# Mutating a nanobody against a bacterial methyltransferase domain

The target, a methyltransferase domain-containing protein from the Terrabacteria group: MLNQKGFNLWANDYDKTVQVSEEKNEYPFAGYKKILNMIFNEVMKKPQSNVLDIGFGTGVLTGKLYENGHAIDGIDFSSEMIRHAQMKMPDANLMEWDFSKGLPDSLKQKKYDFIISTYALHHLSDREKVGFIHNLLPLLSKTGKILIGDISFKNRQQLEQCKSDNLSHWDHDEFYFAADEITEALTPYGHCEYQSVSHCGGIFVITA

The starting nanobody: EVQLVESGGGLVQAGGSLRLSCVASGITRLSIIMAWYRQPPGNERDWVATIFPGISDYADSVKGRFTVSRDNAKNTLYLQMNSLEPEDTATYYCWDYRRDIWGQGTLVTVSS

The two are predicted to dock like this:
């Protein structure tokens, strides 16, 4: 079970480059900051761990892990995000890659203490999600974990309720996680636990 | 078809202000991460600012002078540019991270 206690990902940045606005508890971002902070705290429990970040985006989470001495590998489909992140993380191994095509071959011989993904997998179909996660399991070290924080729901019914409540703003090109379905689909391959953080967001902890 | 259209560029004297807008169409909402980039004449595209839930981040060269914001009801991203310098002269682009699409750009020229 992940928690918010310990480290604070969102603590004041000394250079004051980050502006924090009030977060509304609404689809699709409800729980975003808490989810990222909970994943940050879990990785921080193992100093100098080997971390793979799938879809690291701006590098808010990954950048803080790098600053705290973790070894970072990352993939993102955007060359612009790679360029930006590489300037902040000169020692990180960052790679442009389209996740819909699986994993790059160069990663298949590596082992990670943590594989993290935040708000980066909801463009994969339900079947593609399961296949992608299955391909990540061999990359885990013996005690390694996959930590996925994303738009998610305990079950399909709650997903459909959220859709009904937000129909005018619903993104029909995205496929959100139904945790009971993903957990069941992953049963042959590993162990998956889900923790709701908000009505439309949560965290999966997956081990081989 | 998803489109991003920037506006609000123009000629302004050093020390002045401009507000850029980026209106998204063909989508029901902006992506969780949106950004502004700029391309000075004859140079590579440079990152300017990024906005995502509860946080905004800025290039060192614009910190304290530029503010990014968004209006999800209007599918619009904004860049408020204050204390403009000639070095801010560039074509400014908005960018939707998840969809990897760019606007066509709006030119900002800052004269001394």
């Amino acid at each position: 079970m992940l928690n918010q206690k310990g480290f604070n990902l969102w603590a004041n940045d000394y250079d004051k480059t980050v502006q924090v606005s009030e977060e509304k508890n609404e689809y699709p971002f409800a729980g975003y900051k808490k989810i990222l902070n909970m994943i940050f705290n879990e990785v921080m429990k193992k100093p100098q761990s080997n971390v793979l970040d799938i879809g690291f985006g701006t590098g808010v989470l990954t950048g803080k892990l790098y600053e705290n001495g973790h070894a970072i590998d990352g993939i993102d489909f955007s060359s612009e995000m790679i360029r930006h992140a590489q300037m902040k993380m000169p020692d990180a191994n960052l790679m442009e890659w389209d996740f819909s095509k699986g994993l790059p071959d160069s990663l298949k011989q590596k082992k990670y203490d943590f594989i993290i993904s935040t708000y980066a997998l909801h463009h994969l179909s339900d079947r593609e999600k399961v296949g992608f996660i299955h391909n990540l399991l061999p990359l885990l070290s013996k005690t390694g974990k996959i930590l996925i924080g994303d738009i998610s729901f305990k079950n399909r019914q709650q997903l459909e309720q959220c859709k009904s409540d937000n129909l005018s703003h619903w993104d029909h090109d995205e496929f959100y996680f139904a945790a009971d379905e993903i957990t069941e689909a992953l049963t042959p391959y590993g162990h998956c636990e889900y923790q709701s953080v908000s009505h439309c967001g949560g965290i999966f902890v997956i081990t081989a | 078809e998803v489109q991003l259209v920037e506006s609000g560029g123009g000629l302004v004297q050093a020390g002045g202000s401009l507000r850029l807008s980026c209106v998204a169409s063909g989508i029901t909402r902006l992506s969780i991460i949106m950004a502004w980039y700029r391309q000075p004449p004859g140079n590579e595209r440079d990152w300017v600012a990024t906005i995502f839930p509860g946080i905004s981040d800025y290039a060192d060269s614009v910190k304290g002078r530029f503010t990014v914001s968004r209006d999800n009801a209007k599918n619009t991203l904004y860049l408020q540019m204050n204390s403009l310098e000639p070095e801010d002269t560039a074509t400014y682009y908005c960018w939707d991270y998840r969809r990897d699409i760019w606007g066509q750009g709006t030119l900002v020229t800052v004269s001394s």

The site spans target loops and helices. The binder's CDR1 meets Phe29, Tyr119, Asp171 and Glu174, its CDR2 lies against Trp10, Tyr32, Thr58 and Val60, and its CDR3 covers Asp76 through Met81. Numbering is sequential along each chain and follows no antibody scheme. All structures and binding outcomes here are computational predictions, not experimental measurements.

## Round 1: S56N

S56N leaves the score about where it was. The binder's Ser56 makes a backbone hydrogen bond with target Gln19, while Asn56 finds no steady partner. Losing that bond and a few nearby contacts apparently costs little. The starting sequence remains the working design.

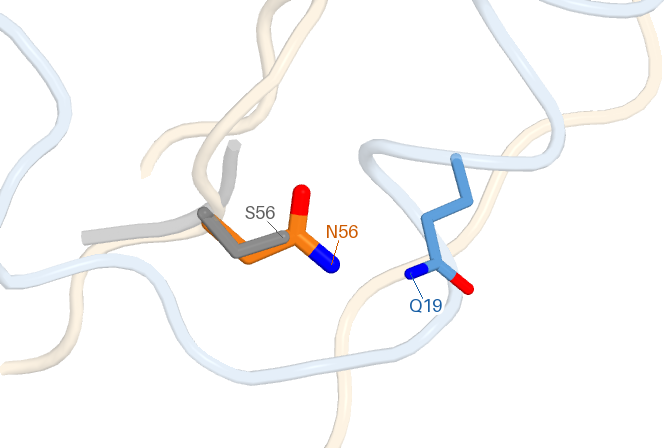
S56N beside target Gln19, with the old side chain gray, the new one orange and target residues blue. Dashes in these pictures mark polar contacts in a single prediction; the text goes by what most predictions agree on, which may be fewer bonds.

## Round 2: F52E

F52E is far superior by the score and enters the working design. The binder's Phe52 packs against target Tyr32, Thr58 and Val60. Glu52 still touches Thr58 and hydrogen bonds to both it and Tyr32. These hydroxyl-bearing residues seem to prefer a polar partner, even though CDR2 loses its backbone bonds to target Gln19 and Ser21.

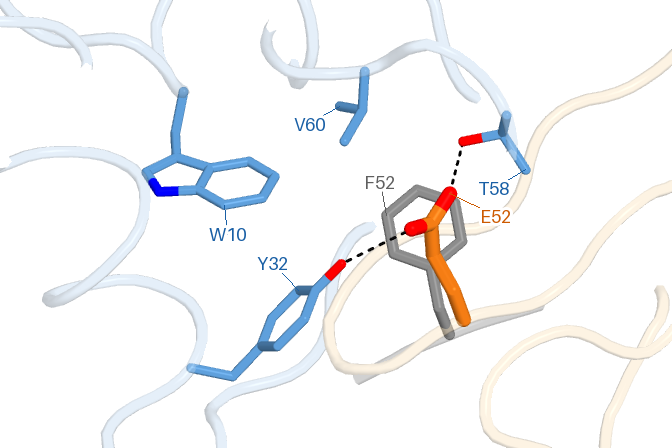
F52E with target Trp10, Tyr32, Thr58 and Val60.

## Round 3: G54P and I55M

Together, G54P and I55M are computed to be strongly unfavorable and are dropped. Pro54 presses on target Trp10 and Lys33, which glycine hardly meets, and Met55 keeps Trp10 while trading Thr17 for Val60. Meanwhile, the binder's Pro53 loses target Phe29 and Tyr32. A second consecutive proline may distort the loop, but neither mutation is isolated.

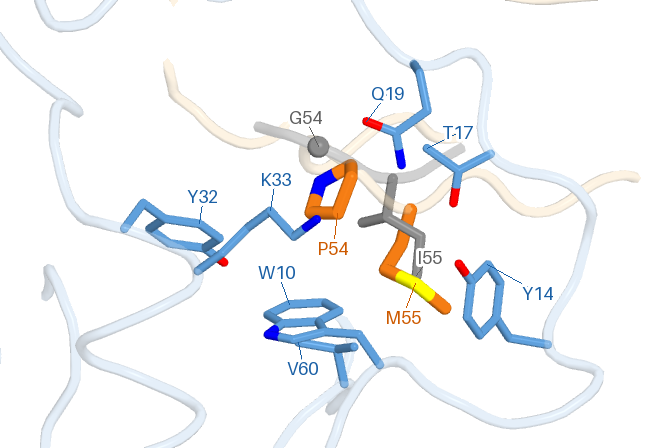
G54P and I55M near target Trp10, Tyr32, Lys33 and Val60.

## Round 4: I32W

With I32W, the design is inferior by the score, so isoleucine stays. The binder's Ile32 sits against three target aromatics: Phe29, Tyr32 and Tyr119. Tryptophan gives up Tyr32 and reaches His122, suggesting that its large ring fits this cluster less well.

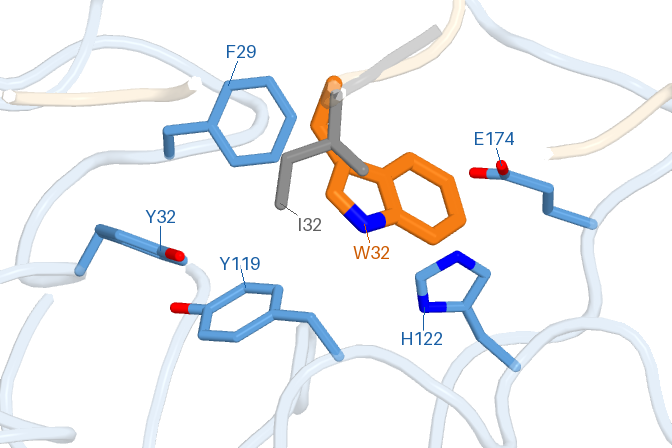
I32W among target Phe29, Tyr32, Tyr119 and His122.

## Round 5: Y97N

Y97N is computed to be highly unfavorable and is discarded. The binder's Tyr97 hydrogen bonds to target Asp76 and packs against it, Gly57, Phe77, Ser78 and Met81. Asparagine manages only a hydrogen bond to Ser78 and contact with Met81, probably leaving much of the ring's space unfilled.

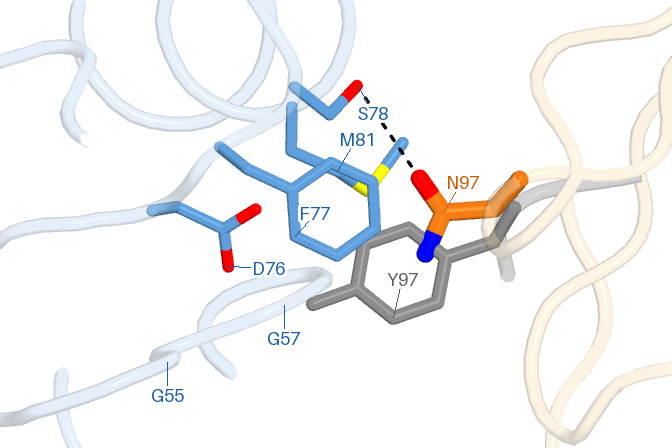
Y97N with target Gly57, Asp76, Phe77, Ser78 and Met81.

## Round 6: S56R

The S56R variant is inferior by the score and is set aside. The binder's Ser56 now only brushes target Thr17, whereas arginine packs on Val18. The contacts do not explain why it fares worse.

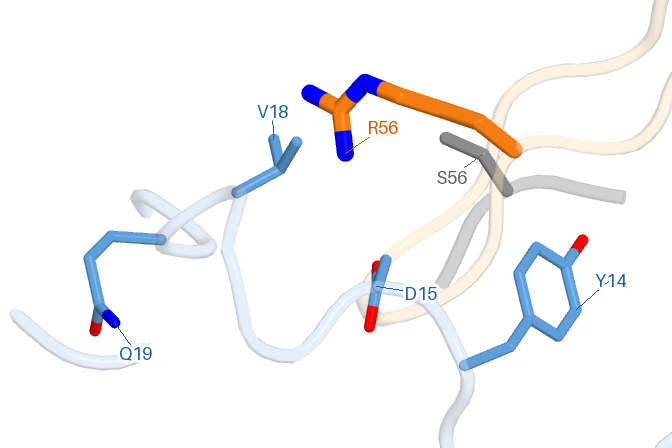
S56R near target Tyr14, Asp15, Val18 and Gln19.

## Round 7: P53G and R98K

Combining P53G with R98K is computed to be about neutral, and neither is kept. Gly53 gives up nearly all of proline's packing on target Phe29 and Tyr32. Lys98 retains arginine's salt bridges to target Asp171 and Glu174 and its contact with His123. The proline appears dispensable, at least in this pairing.

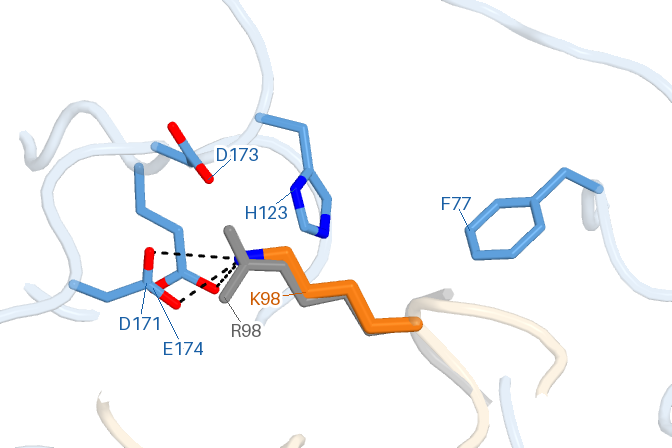
R98K with target His123, Asp171 and Glu174.

## Round 8: S56A and D57E

S56A with D57E is superior by the score, and both join the working design. Ala56, like serine, hardly meets the target. Glu57 preserves aspartate's salt bridge to target Lys88 and adds a hydrogen bond to His84. Its extra reach is a plausible explanation, though the credit cannot be divided between the two mutations.

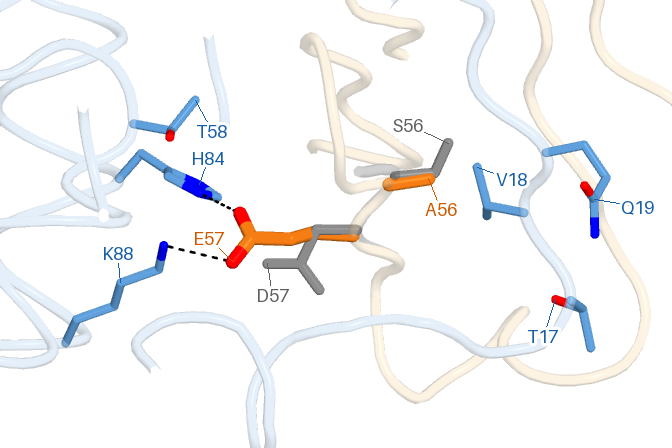
S56A and D57E near target Val18, His84 and Lys88.

## Round 9: R29S and E52D

The score hardly moves for R29S plus E52D, so the working design stands. Ser29 replaces arginine's salt bridges to target Asp171 and Glu174, and its packing on Pro28, with a hydrogen bond to Asp171. Asp52 keeps glutamate's hydrogen bond to target Thr58 but loses the packing on Thr58 and Val60. Shorter polar side chains seem adequate here.

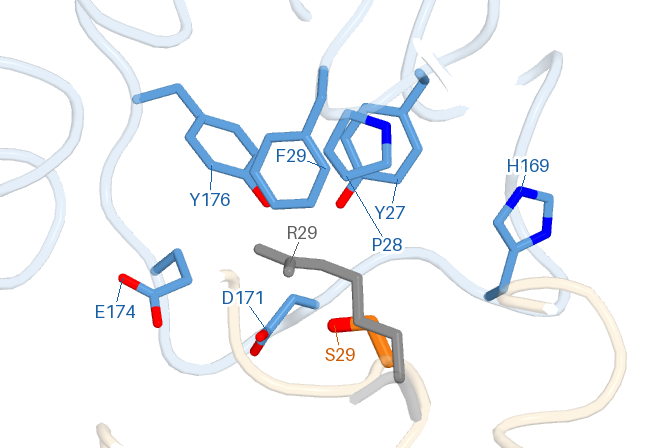
R29S with target Pro28, Asp171 and Glu174.

## Round 10: P53W

By the score, P53W is far inferior, and proline stays. Tryptophan keeps proline's contacts with target Phe29 and Tyr32 and adds Glu23, so lost packing is not the explanation. Since glycine is tolerated in round 7, excess bulk is a likelier problem.

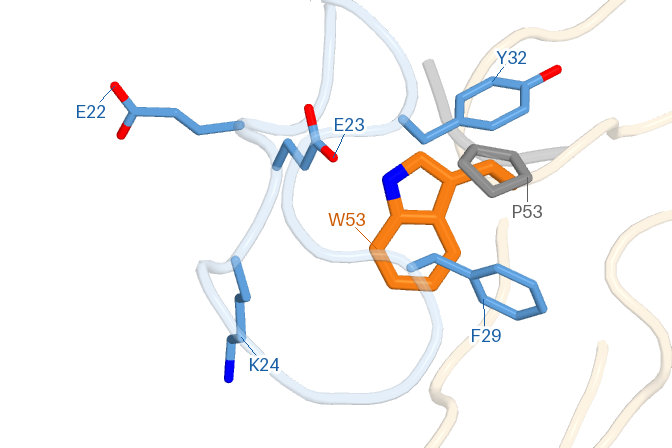
P53W beside target Glu23, Phe29 and Tyr32.

## Round 11: I32L and A56G

I32L and A56G together score on a par with the working design and are not adopted. Leu32 holds target Phe29 and Tyr32 but lets go of Tyr119, while Gly56 stays as peripheral as alanine. Both mutations keep a similar size, which may be why they matter little.

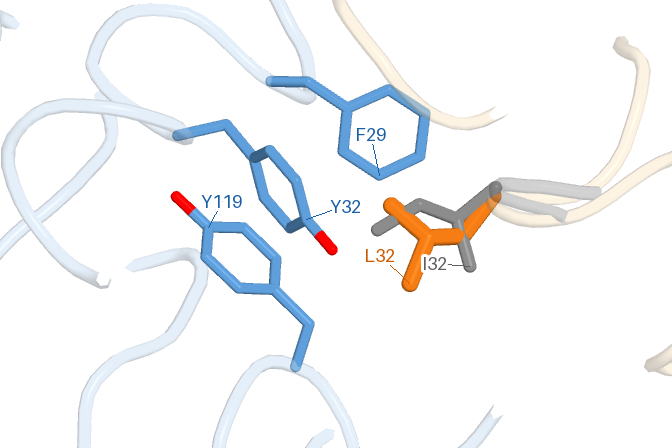
I32L among target Phe29, Tyr32 and Tyr119.

## Round 12: A56T

A56T is computed to be unfavorable, so alanine remains. Alanine skims target Val18, and threonine skims Val18 and Val20. Farther away, the binder's Arg98 loses target His123. The local contacts offer no clear cause, although threonine's branched side chain might constrain the loop.

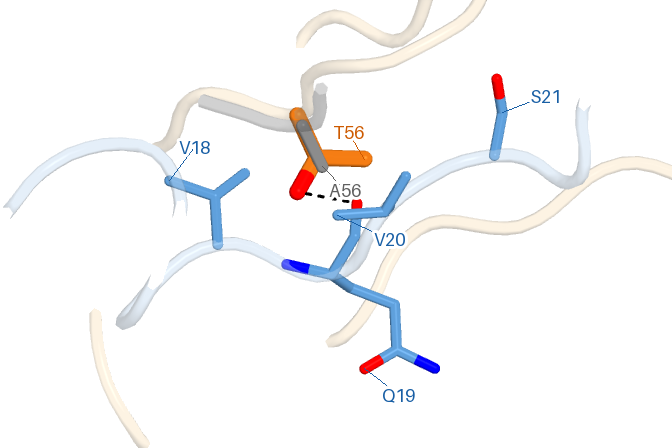
A56T near target Val18, Gln19, Val20 and Ser21.

## Round 13: P53L and I55M

Pairing P53L with I55M gives a design that is markedly inferior by the score, and both are dropped. Leu53 packs on target Phe29 and Tyr32, as proline does. Met55 keeps target Trp10 and Val60 and exchanges Asp13 for Val18. Bulk at binder position 53 would fit round 10, but I55M also appears in round 3, so either could be responsible.

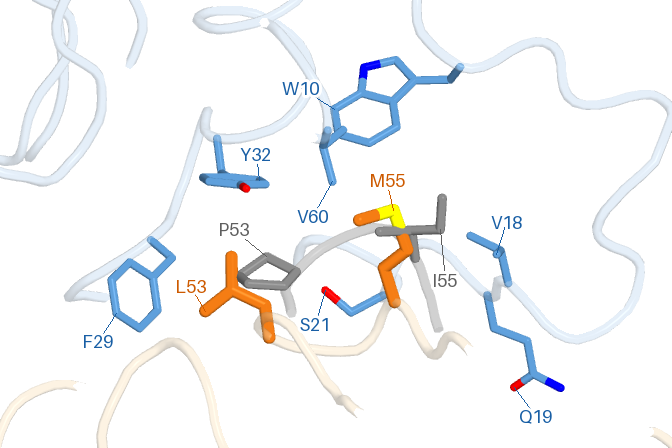
P53L and I55M with target Trp10, Val18, Phe29, Tyr32 and Val60.

## Round 14: R98K

On its own, R98K is computed to make little difference and is not kept. In the current model, the binder's Arg98 packs only on target His123. Lysine adds packing on Glu174 and salt bridges to Asp171 and Glu174, yet these bring no clear predicted benefit.

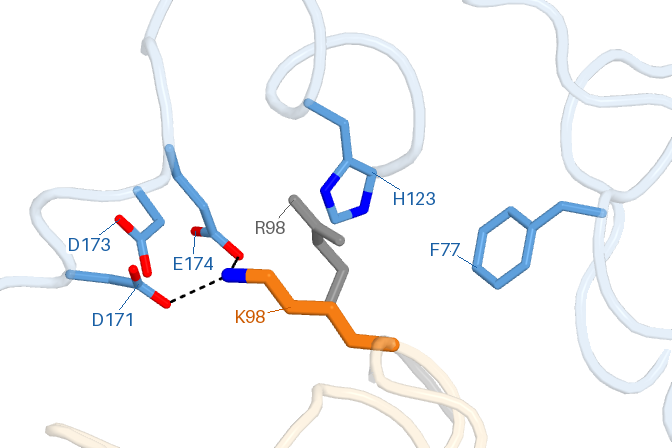
R98K beside target His123, Asp171 and Glu174.

## Round 15: G54A and R98K

G54A alongside R98K is computed to be favorable, and the working design takes both. Ala54 packs on target Trp10, Tyr32 and Lys33, where glycine makes only glancing contact. Lys98 repeats its round 14 contacts, and the binder's Glu52 loses its hydrogen bond to target Thr58. Because R98K alone is neutral, the gain probably comes from alanine's methyl group filling a small gap.

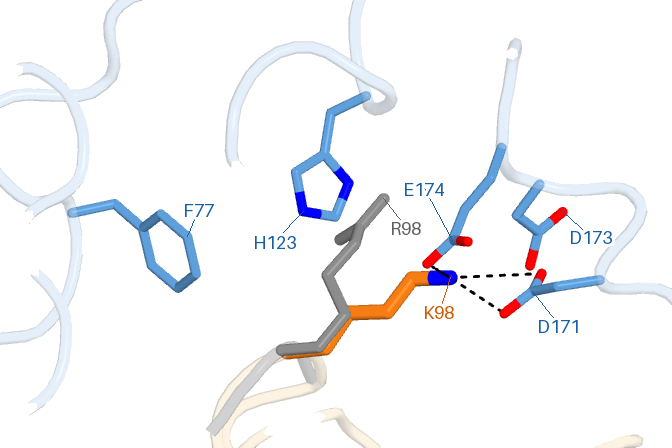
R98K with target Phe77, His123, Asp171 and Glu174.

## Round 16: R29K and Y97R

The combination of R29K and Y97R is far inferior by the score and is discarded. Lys29 keeps target Pro28 and Glu174 and swaps a hydrogen bond to Tyr176 for a salt bridge to Asp171. Arg97 forms a salt bridge with target Asp76 and touches Met81, but loses tyrosine's packing on Asp76, Phe77 and Ser78. Given round 5, the missing ring is the likelier cause.

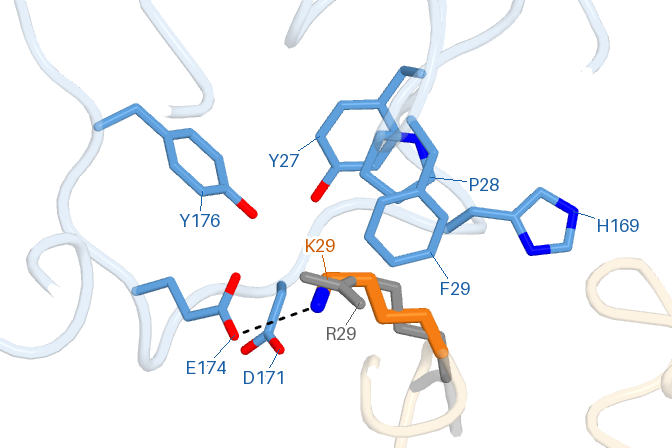
R29K near target Pro28, Asp171, Glu174 and Tyr176.

## Round 17: T50L and I55T

T50L with I55T comes out roughly level by the score, leaving the working design unchanged. Leu50 packs on target Thr58 and His84, which threonine only grazes, while Thr55 gives up isoleucine's packing on target Trp10 and Val60. The two effects may cancel, or both may be small.

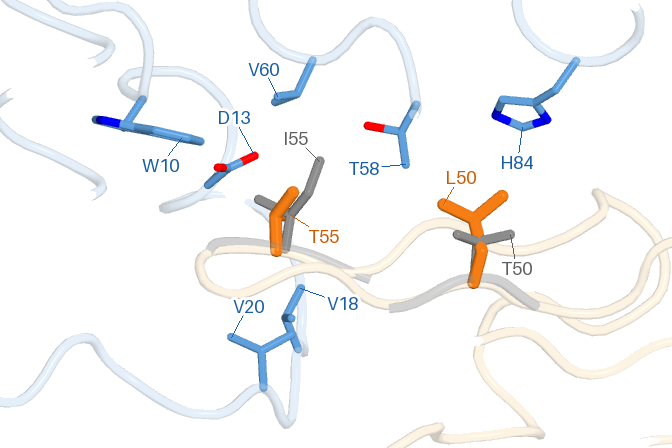
T50L and I55T with target Trp10, Thr58, Val60 and His84.

## The final design

The best design overall carries F52E, G54A, S56A, D57E and R98K: EVQLVESGGGLVQAGGSLRLSCVASGITRLSIIMAWYRQPPGNERDWVATIEPAIAEYADSVKGRFTVSRDNAKNTLYLQMNSLEPEDTATYYCWDYKRDIWGQGTLVTVSS

It is far superior to the starting nanobody by the score, and its interface is predicted with confidence.

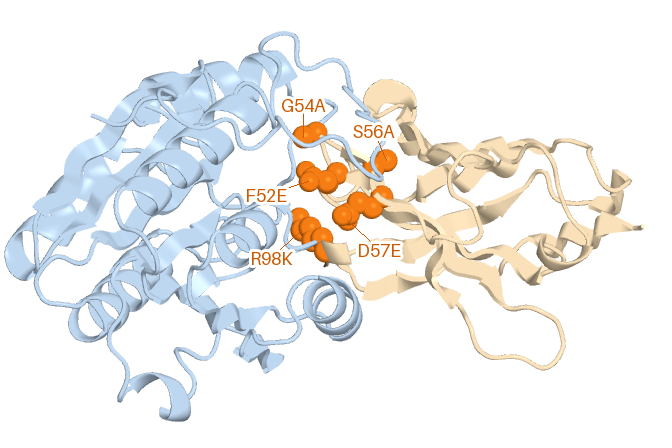
The final complex, with the target pale blue, the binder pale orange and side chains that differ from the start as orange spheres.

## What this target wants

The predictions most clearly favor two binder residues: Tyr97, whose ring lies along target Asp76, Phe77, Ser78 and Met81, and an acidic residue at position 52, near target Tyr32 and Thr58. Glutamate there gives the standout gain, and aspartate appears tolerated.

Elsewhere in CDR2, they favor a compact residue at 53, alanine at 54 against target Trp10, Tyr32 and Lys33, and alanine at 56 paired with glutamate at 57, which reaches target His84 and Lys88. Binder position 32 suits a medium aliphatic side chain. Basic residues at binder positions 29 and 98 face the target's Asp171 and Glu174, though extra salt bridges there do not reliably help.

The models argue against replacing the binder's Tyr97, and against tryptophan at its positions 32 or 53 and arginine or threonine at 56. G54P, P53L and I55M also merit caution, although they are tested only in pairs.